Engineer: The target is an ArsR/SmtB family transcription factor from Rhodoblastus, and the design is an 81-residue minibinder.

Target sequence: MDVKGLDIDLIDSAADEACDLIKALAHPARLRIVCALSGRECNVTALAEAAEVPISTISRHLALLRKDRIVKTRRSRQTVFYSLSGANVGKFVSTLAETFCAAAPPERQRRKA

Starting design: SEEEEEEEEEELMERMVVLLLEINEKMEKKGLDKEFDKFYEKFEEEGFSKELLREVKAFLKKYGAYEEFREEFEELFEAAQ

Structure prediction before any mutation:
Amino acid sequence: MDVKGLDIDLIDSAADEACDLIKALAHPARLRIVCALSGRECNVTALAEAAEVPISTISRHLALLRKDRIVKTRRSRQTVFYSLSGANVGKFVSTLAETFCAAAPPERQRRKA
Amino acid sequence: SEEEEEEEEEELMERMVVLLLEINEKMEKKGLDKEFDKFYEKFEEEGFSKELLREVKAFLKKYGAYEEFREEFEELFEAAQ
């Protein structure tokens, strides 16, 4: 009972934040969106292609990612560009890509015609 | 050409997505994002249409939020001609 303080409260806060990020990425379209944004910016059309969903569907996924502060926007003239909102998201996505995509090129040899 | 027509359609759809997302951000600050969710569903099911634009416009006018977006609506109505 007297054990409290920084460790427990800090762990709970970090776990909540990590869990929110994991929940936001627990959808194939949203995972593809975040992976496509690793190290770059994309407009909405490019994100719909990367997410493999119709552009009319992408808005719900982007709204959820923005509300959870996973992505941010920058406007250039009439185009809106999306990017990852911070370094923590970027590092997590990079770790995912290194873990799951480093050894899979043979299974993805089918090319578009 | 077919490629040019597809690119123009994609640009129109992209503009609609951007508009809906910007409005949703405003509605979220007003506590109205759940009421706005129906427009995402309608856009997903029906795509771009002047009817959808009119419905979203009416929604914004009801909550006093239309003027900020008026130019974008006017351009989209013109493009839908």

How does it sit?

Analyst: All structures and binding changes here are computed, not measured. The binder's first two helices lie against a mostly helical site. On helix 1, M13, V17, V18 and L21 cover target residues including V44, I55, S59, L62, A63 and V80. Helix 2 adds Y40 and F43, and acidic binder residues pair with the target's R60, R66, K67 and R75.

Engineer: The binder's E25 rests against the target's R66. What does E25V do?

Analyst: The predicted effect is neutral, so the parent sequence stays. Valine still touches R66, and the binder's E72 gains a salt bridge to the target's R75. Position 25 apparently needs no charge here.

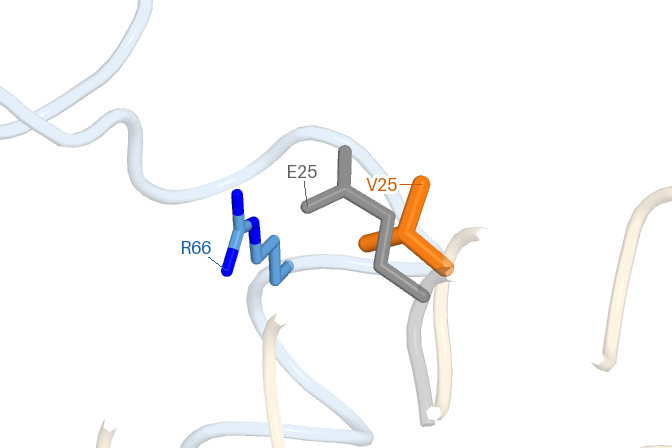
E25V beside the target's R66, with the old side chain gray, the new one orange and target residues blue. In every panel, a dashed line is a polar contact in that particular model; only those that persist from model to model count as bonds in the text.

Engineer: What about E14D, L21Y and E22M together? On the target, E14 touches V44 and hydrogen-bonds to T45, L21 covers S59, L62 and A63, and E22 pairs with R75.

Analyst: The variant is disfavored by the calculation and has no reliable placement. A shortened side chain, a bulky ring and a lost charge could each contribute.

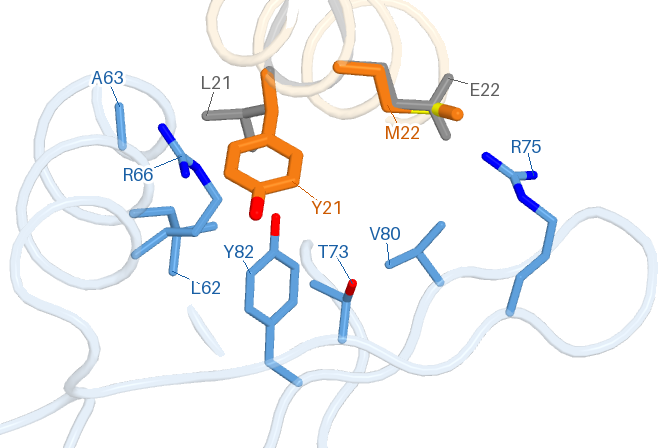
L21Y and E22M laid onto the parent's pose, near the target's L62, A63 and R75.

Engineer: Take M13L, L21R and E25V. M13 lies on the target's I55 and S56, L21 on S59, L62 and A63, and E25 on R66.

Analyst: This combination underperforms in silico, and its binding geometry is uncertain. E25V alone is neutral, which points toward the other two. Arginine may be poorly suited to a largely nonpolar patch, but it isn't isolated here.

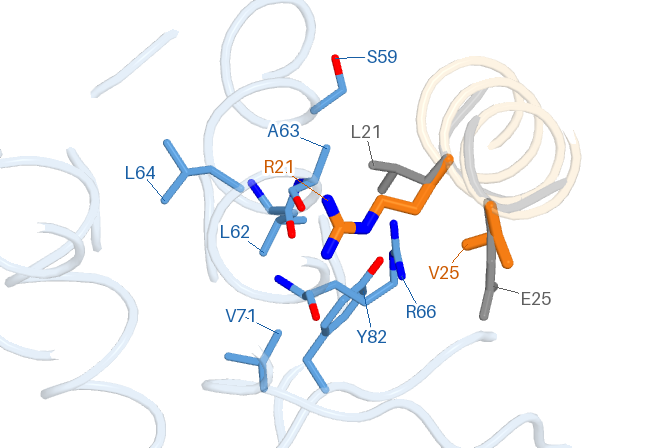
L21R and E25V laid onto the parent's pose, near the target's L62, A63 and R66.

Engineer: And L21V alone, where leucine meets the target's S59, L62 and A63?

Analyst: It is predicted to improve binding and becomes the parent sequence. Valine keeps S59 and A63 but no longer reaches L62, and the binder's E44 leaves the target's T57. Since contacts are lost, the gain may come from a smaller side chain letting the helix settle more comfortably.

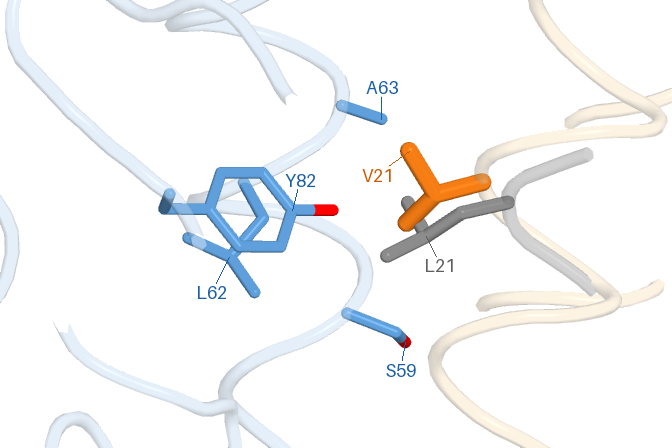
L21V with the target's S59, L62, A63 and Y82.

Engineer: In this parent, the binder's V17 nestles among the target's V44, I55, I58 and S59. How does V17I fare?

Analyst: It is expected to be a much weaker binder, with no dependable pose. Isoleucine adds just one carbon, so the pocket is probably already full with valine.

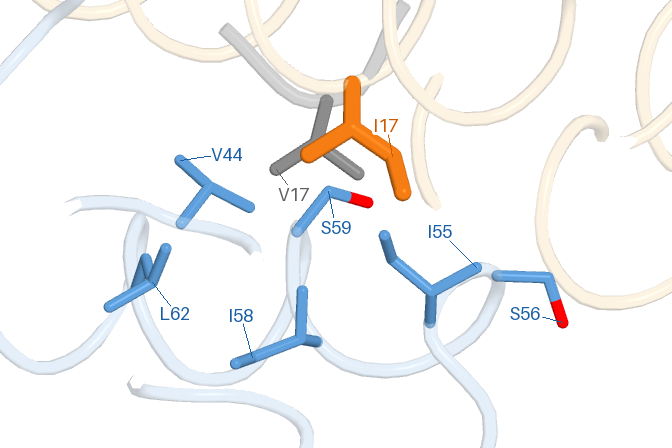
V17I among the target's V44, I55, I58 and S59.

Engineer: The binder's E25 now forms a salt bridge with the target's R66. What happens with E25P?

Analyst: The predicted effect is negative, and the docking becomes uncertain. Valine's earlier neutrality suggests that lost charge isn't the main problem. Proline cannot donate a backbone hydrogen bond and likely distorts helix 1.

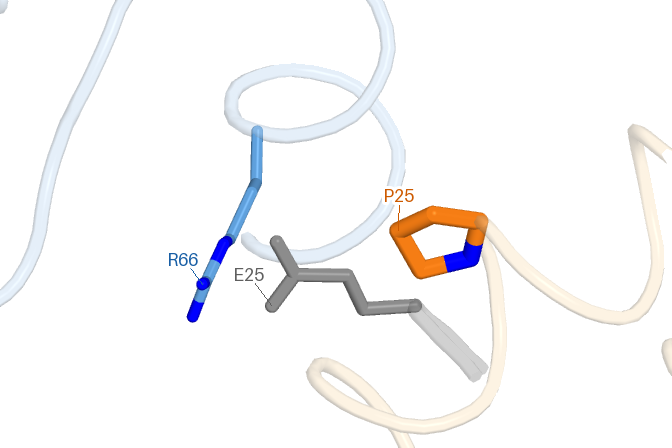
E25P beside the target's R66.

Engineer: Consider E25V, E28R and E41D. The three glutamates meet the target's R66, K67 and R60 respectively, E25 and E41 through salt bridges.

Analyst: The calculation strongly disfavors this variant and cannot place it reliably. Arginine at 28 may repel K67, and aspartate at 41 may fall short of R60, though their effects can't be separated.

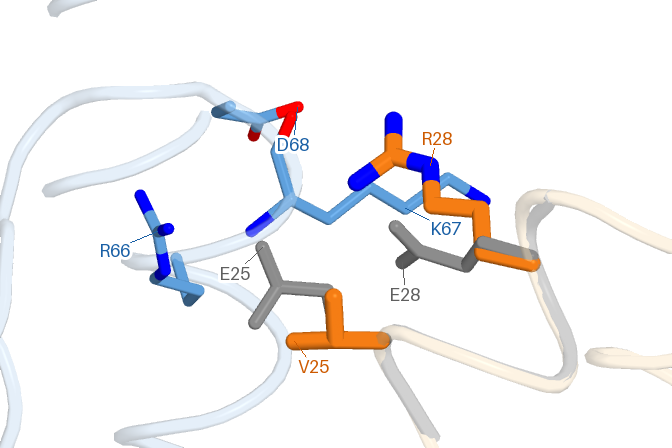
E28R and E25V laid onto the parent's pose, near the target's R66, K67 and D68.

Engineer: What does E14D do by itself? The glutamate touches the target's V44 and hydrogen-bonds to T45.

Analyst: It is predicted to impair binding severely, leaving no trustworthy pose. The charge is unchanged, so length probably matters: aspartate may not reach T45. It is also less favorable in a helix.

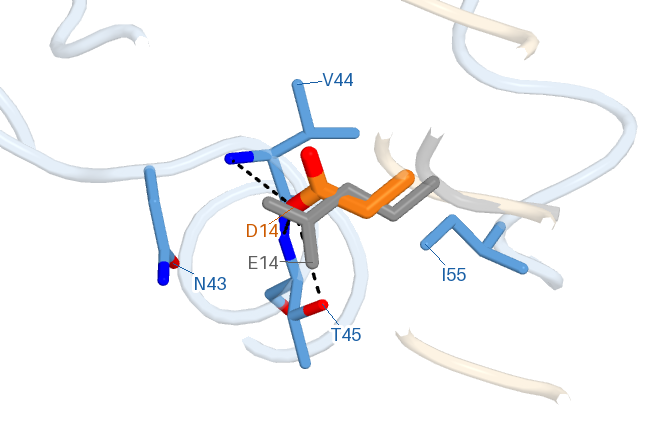
E14D near the target's N43, V44, T45 and I55.

Engineer: On helix 2, Y40 covers the target's S59, R60 and A63, E41 pairs with R60, and F43 touches S56. What about Y40T, E41K and F43W?

Analyst: Together they underperform badly in silico, and the complex is poorly defined. One ring disappears, another grows, and a positive charge lands beside R60. Any of these could be responsible.

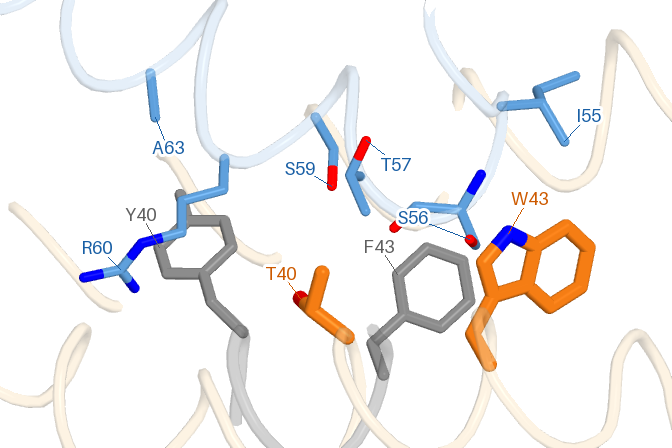
Y40T and F43W near the target's S56, S59, R60 and A63.

Engineer: The binder's V21 sits on the target's S59 and A63. How does V21K compare?

Analyst: A far weaker binder is expected, and no clear placement emerges. Lysine likely forces a long, charged side chain into a tight spot with no acidic partner.

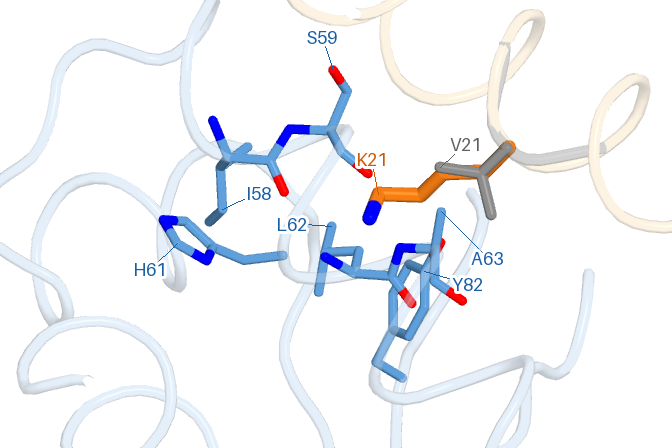
V21K laid onto the parent's pose, near the target's S59, L62 and A63.

Engineer: The binder's E44 lies along the target's R60 and forms a salt bridge with it. And E44Y?

Analyst: The predicted effect is strongly negative, with the pose left unresolved. Tyrosine can stack on arginine, but here that presumably cannot make up for the ion pair, and the ring may crowd the site.

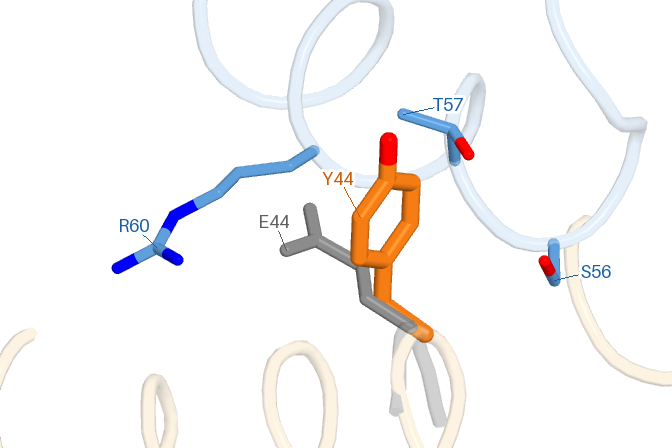
E44Y laid onto the parent's pose, near the target's S56, T57 and R60.

Engineer: What about Y40F, where tyrosine covers the target's S59, R60 and A63?

Analyst: It is strongly favored by the calculation and is carried forward with V21. Phenylalanine covers the same residues, while the binder's V21 gains contact with the target's R66, and E44 regains T57. Only the hydroxyl is removed, so it probably was crowding the interface or being buried without a good partner.

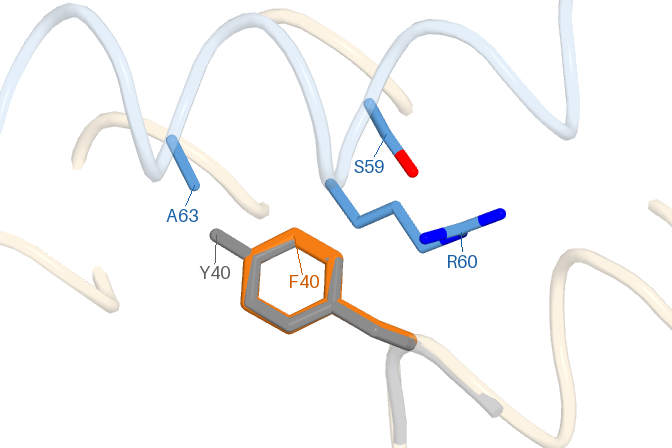
Y40F against the target's S59, R60 and A63.

Engineer: Take V17A, V21L and E25L. On the target, V17 meets V44, I55, I58 and S59, V21 now meets S59, L62, A63 and R66, and E25 pairs with R66.

Analyst: This variant is predicted to impair binding greatly. Alanine keeps only I55, L21 trades R66 for V44, and L25 touches R66 while the binder's E28 takes over the salt bridge. The binder's M13, E14 and V18 lose their packing against S56, V44 and V80 respectively. An underfilled pocket at 17 and extra bulk at 21 may together shift the helix.

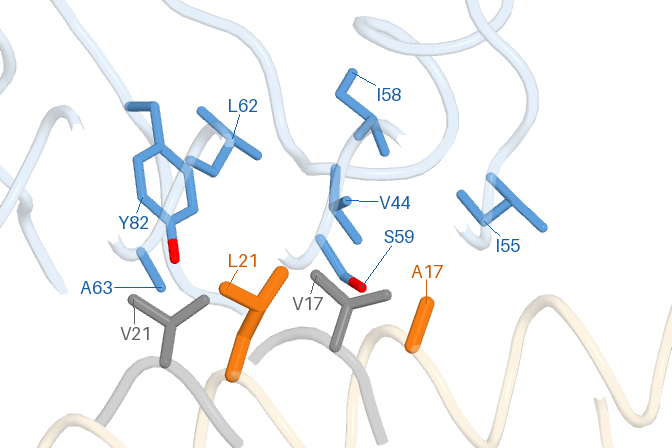
V21L and V17A near the target's V44, I55, S59, L62 and A63.

Engineer: The binder's E22 forms a salt bridge with the target's R75. What does E22Q do?

Analyst: It underperforms the parent sequence in silico. Glutamine only grazes R75. As it is nearly the size of glutamate, the missing charge is the likely cause.

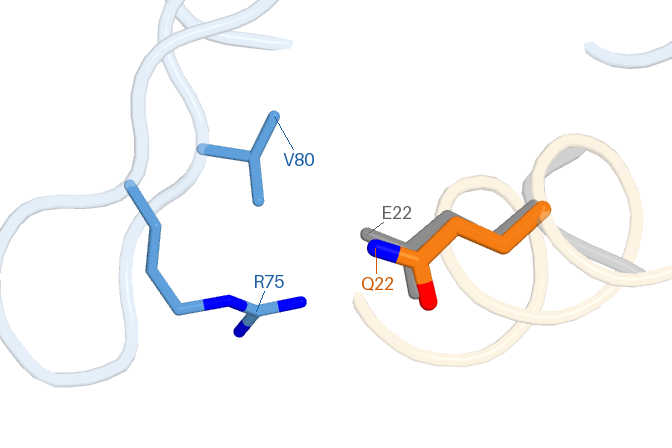
E22Q near the target's R75 and V80.

Engineer: And V21I, with valine contacting the target's S59, L62, A63 and R66?

Analyst: That replacement is heavily disfavored by the calculation. Isoleucine retains only L62 and A63, and the binder's V17 loses the target's I58. The extra carbon may prop the helix away, consistent with valine's advantage over leucine.

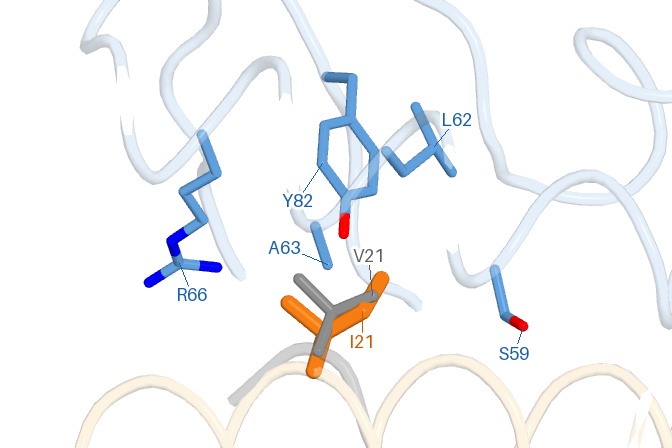
V21I with the target's S59, L62, A63 and R66.

Engineer: The binder's F40 spans the target's S59, R60 and A63. How does F40S fare?

Analyst: It is expected to be a weaker binder. Serine touches only R60, although the binder's N24 picks up A63. Serine is probably too small and polar to cover the surface beneath the ring.

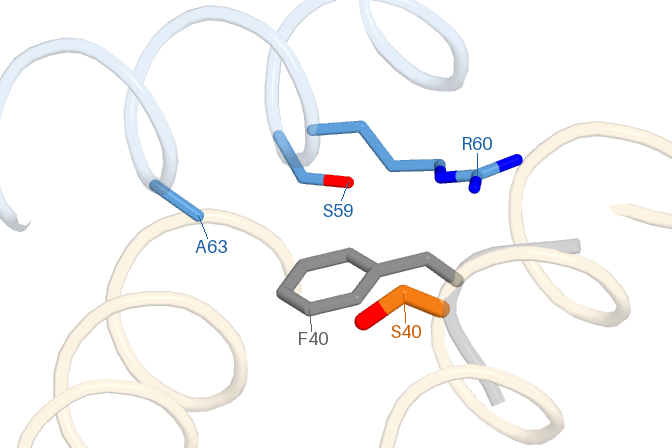
F40S with the target's S59, R60 and A63.

Engineer: What about F40W, replacing the same ring over the target's S59, R60 and A63?

Analyst: Predicted binding is sharply impaired, and no convincing pose remains. With tyrosine also behind phenylalanine, the space seems to suit a plain six-membered ring and nothing larger.

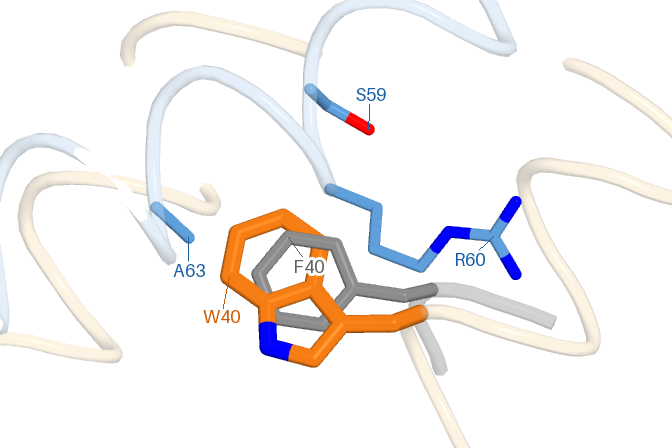
F40W with the target's S59, R60 and A63.

Engineer: Consider N24Y, E25I and A79L. N24 only brushes the target's A63, E25 lies against R66 and pairs with it, and A79, on helix 4, makes no consistent target contact.

Analyst: The variant outperforms the parent sequence in silico, and all three replacements are kept. Y24 lies on the target's A63 and K67, I25 on R66 and K67, and L79 still makes no consistent contact. Covering the hydrocarbon stems of those basic residues may outweigh the lost salt bridge, but no single replacement can take the credit.

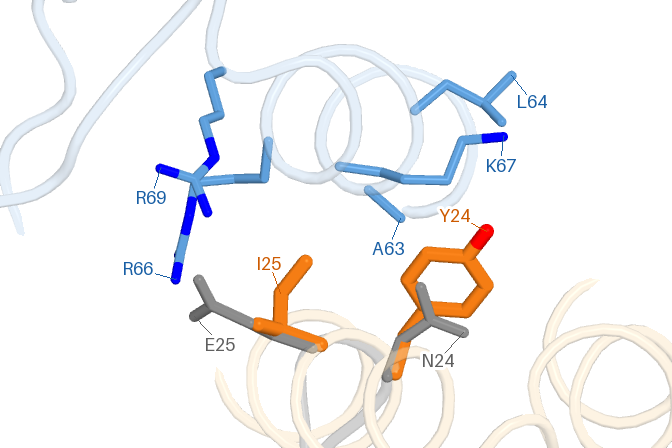
E25I and N24Y near the target's A63, R66 and K67.

Engineer: Which design comes out best overall?

Analyst: That one, carrying L21V, N24Y, E25I, Y40F and A79L. It is expected to be a much stronger binder than the starting design, and its interface is modelled with confidence.

Final design: SEEEEEEEEEELMERMVVLLVEIYIKMEKKGLDKEFDKFFEKFEEEGFSKELLREVKAFLKKYGAYEEFREEFEELFELAQ

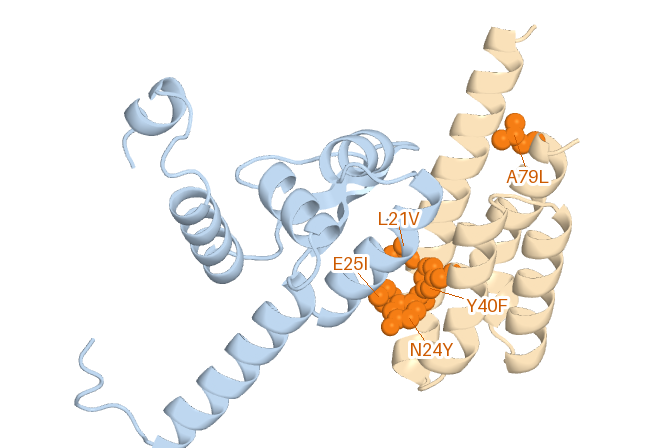
The final complex, with the target pale blue, the binder pale orange and side chains that differ from the start as orange spheres.

Engineer: So what does this target want from a binder?

Analyst: The predictions favor a closely fitted nonpolar core: valine at binder position 17 among the target's V44, I55, I58 and S59, valine at 21 over S59, L62 and A63, and phenylalanine at 40 over S59, R60 and A63. The binder's M13, V18 and F43 flank that core, though none is varied alone.

Around it, they favor glutamate at 14 to reach the target's T45 and at 44 to pair with R60, which the binder's E41 also engages. Glutamate at 22 is preferred to glutamine, although its bridge to R75 isn't seen in the final model. Position 25 can do without charge, and tyrosine at 24 with isoleucine at 25 belongs to a favored combination covering the target's R66 and K67.

They argue against extra bulk at 17, 21 or 40, lysine at 21, serine at 40, proline at 25, shortening E14, and giving up the acid at 44.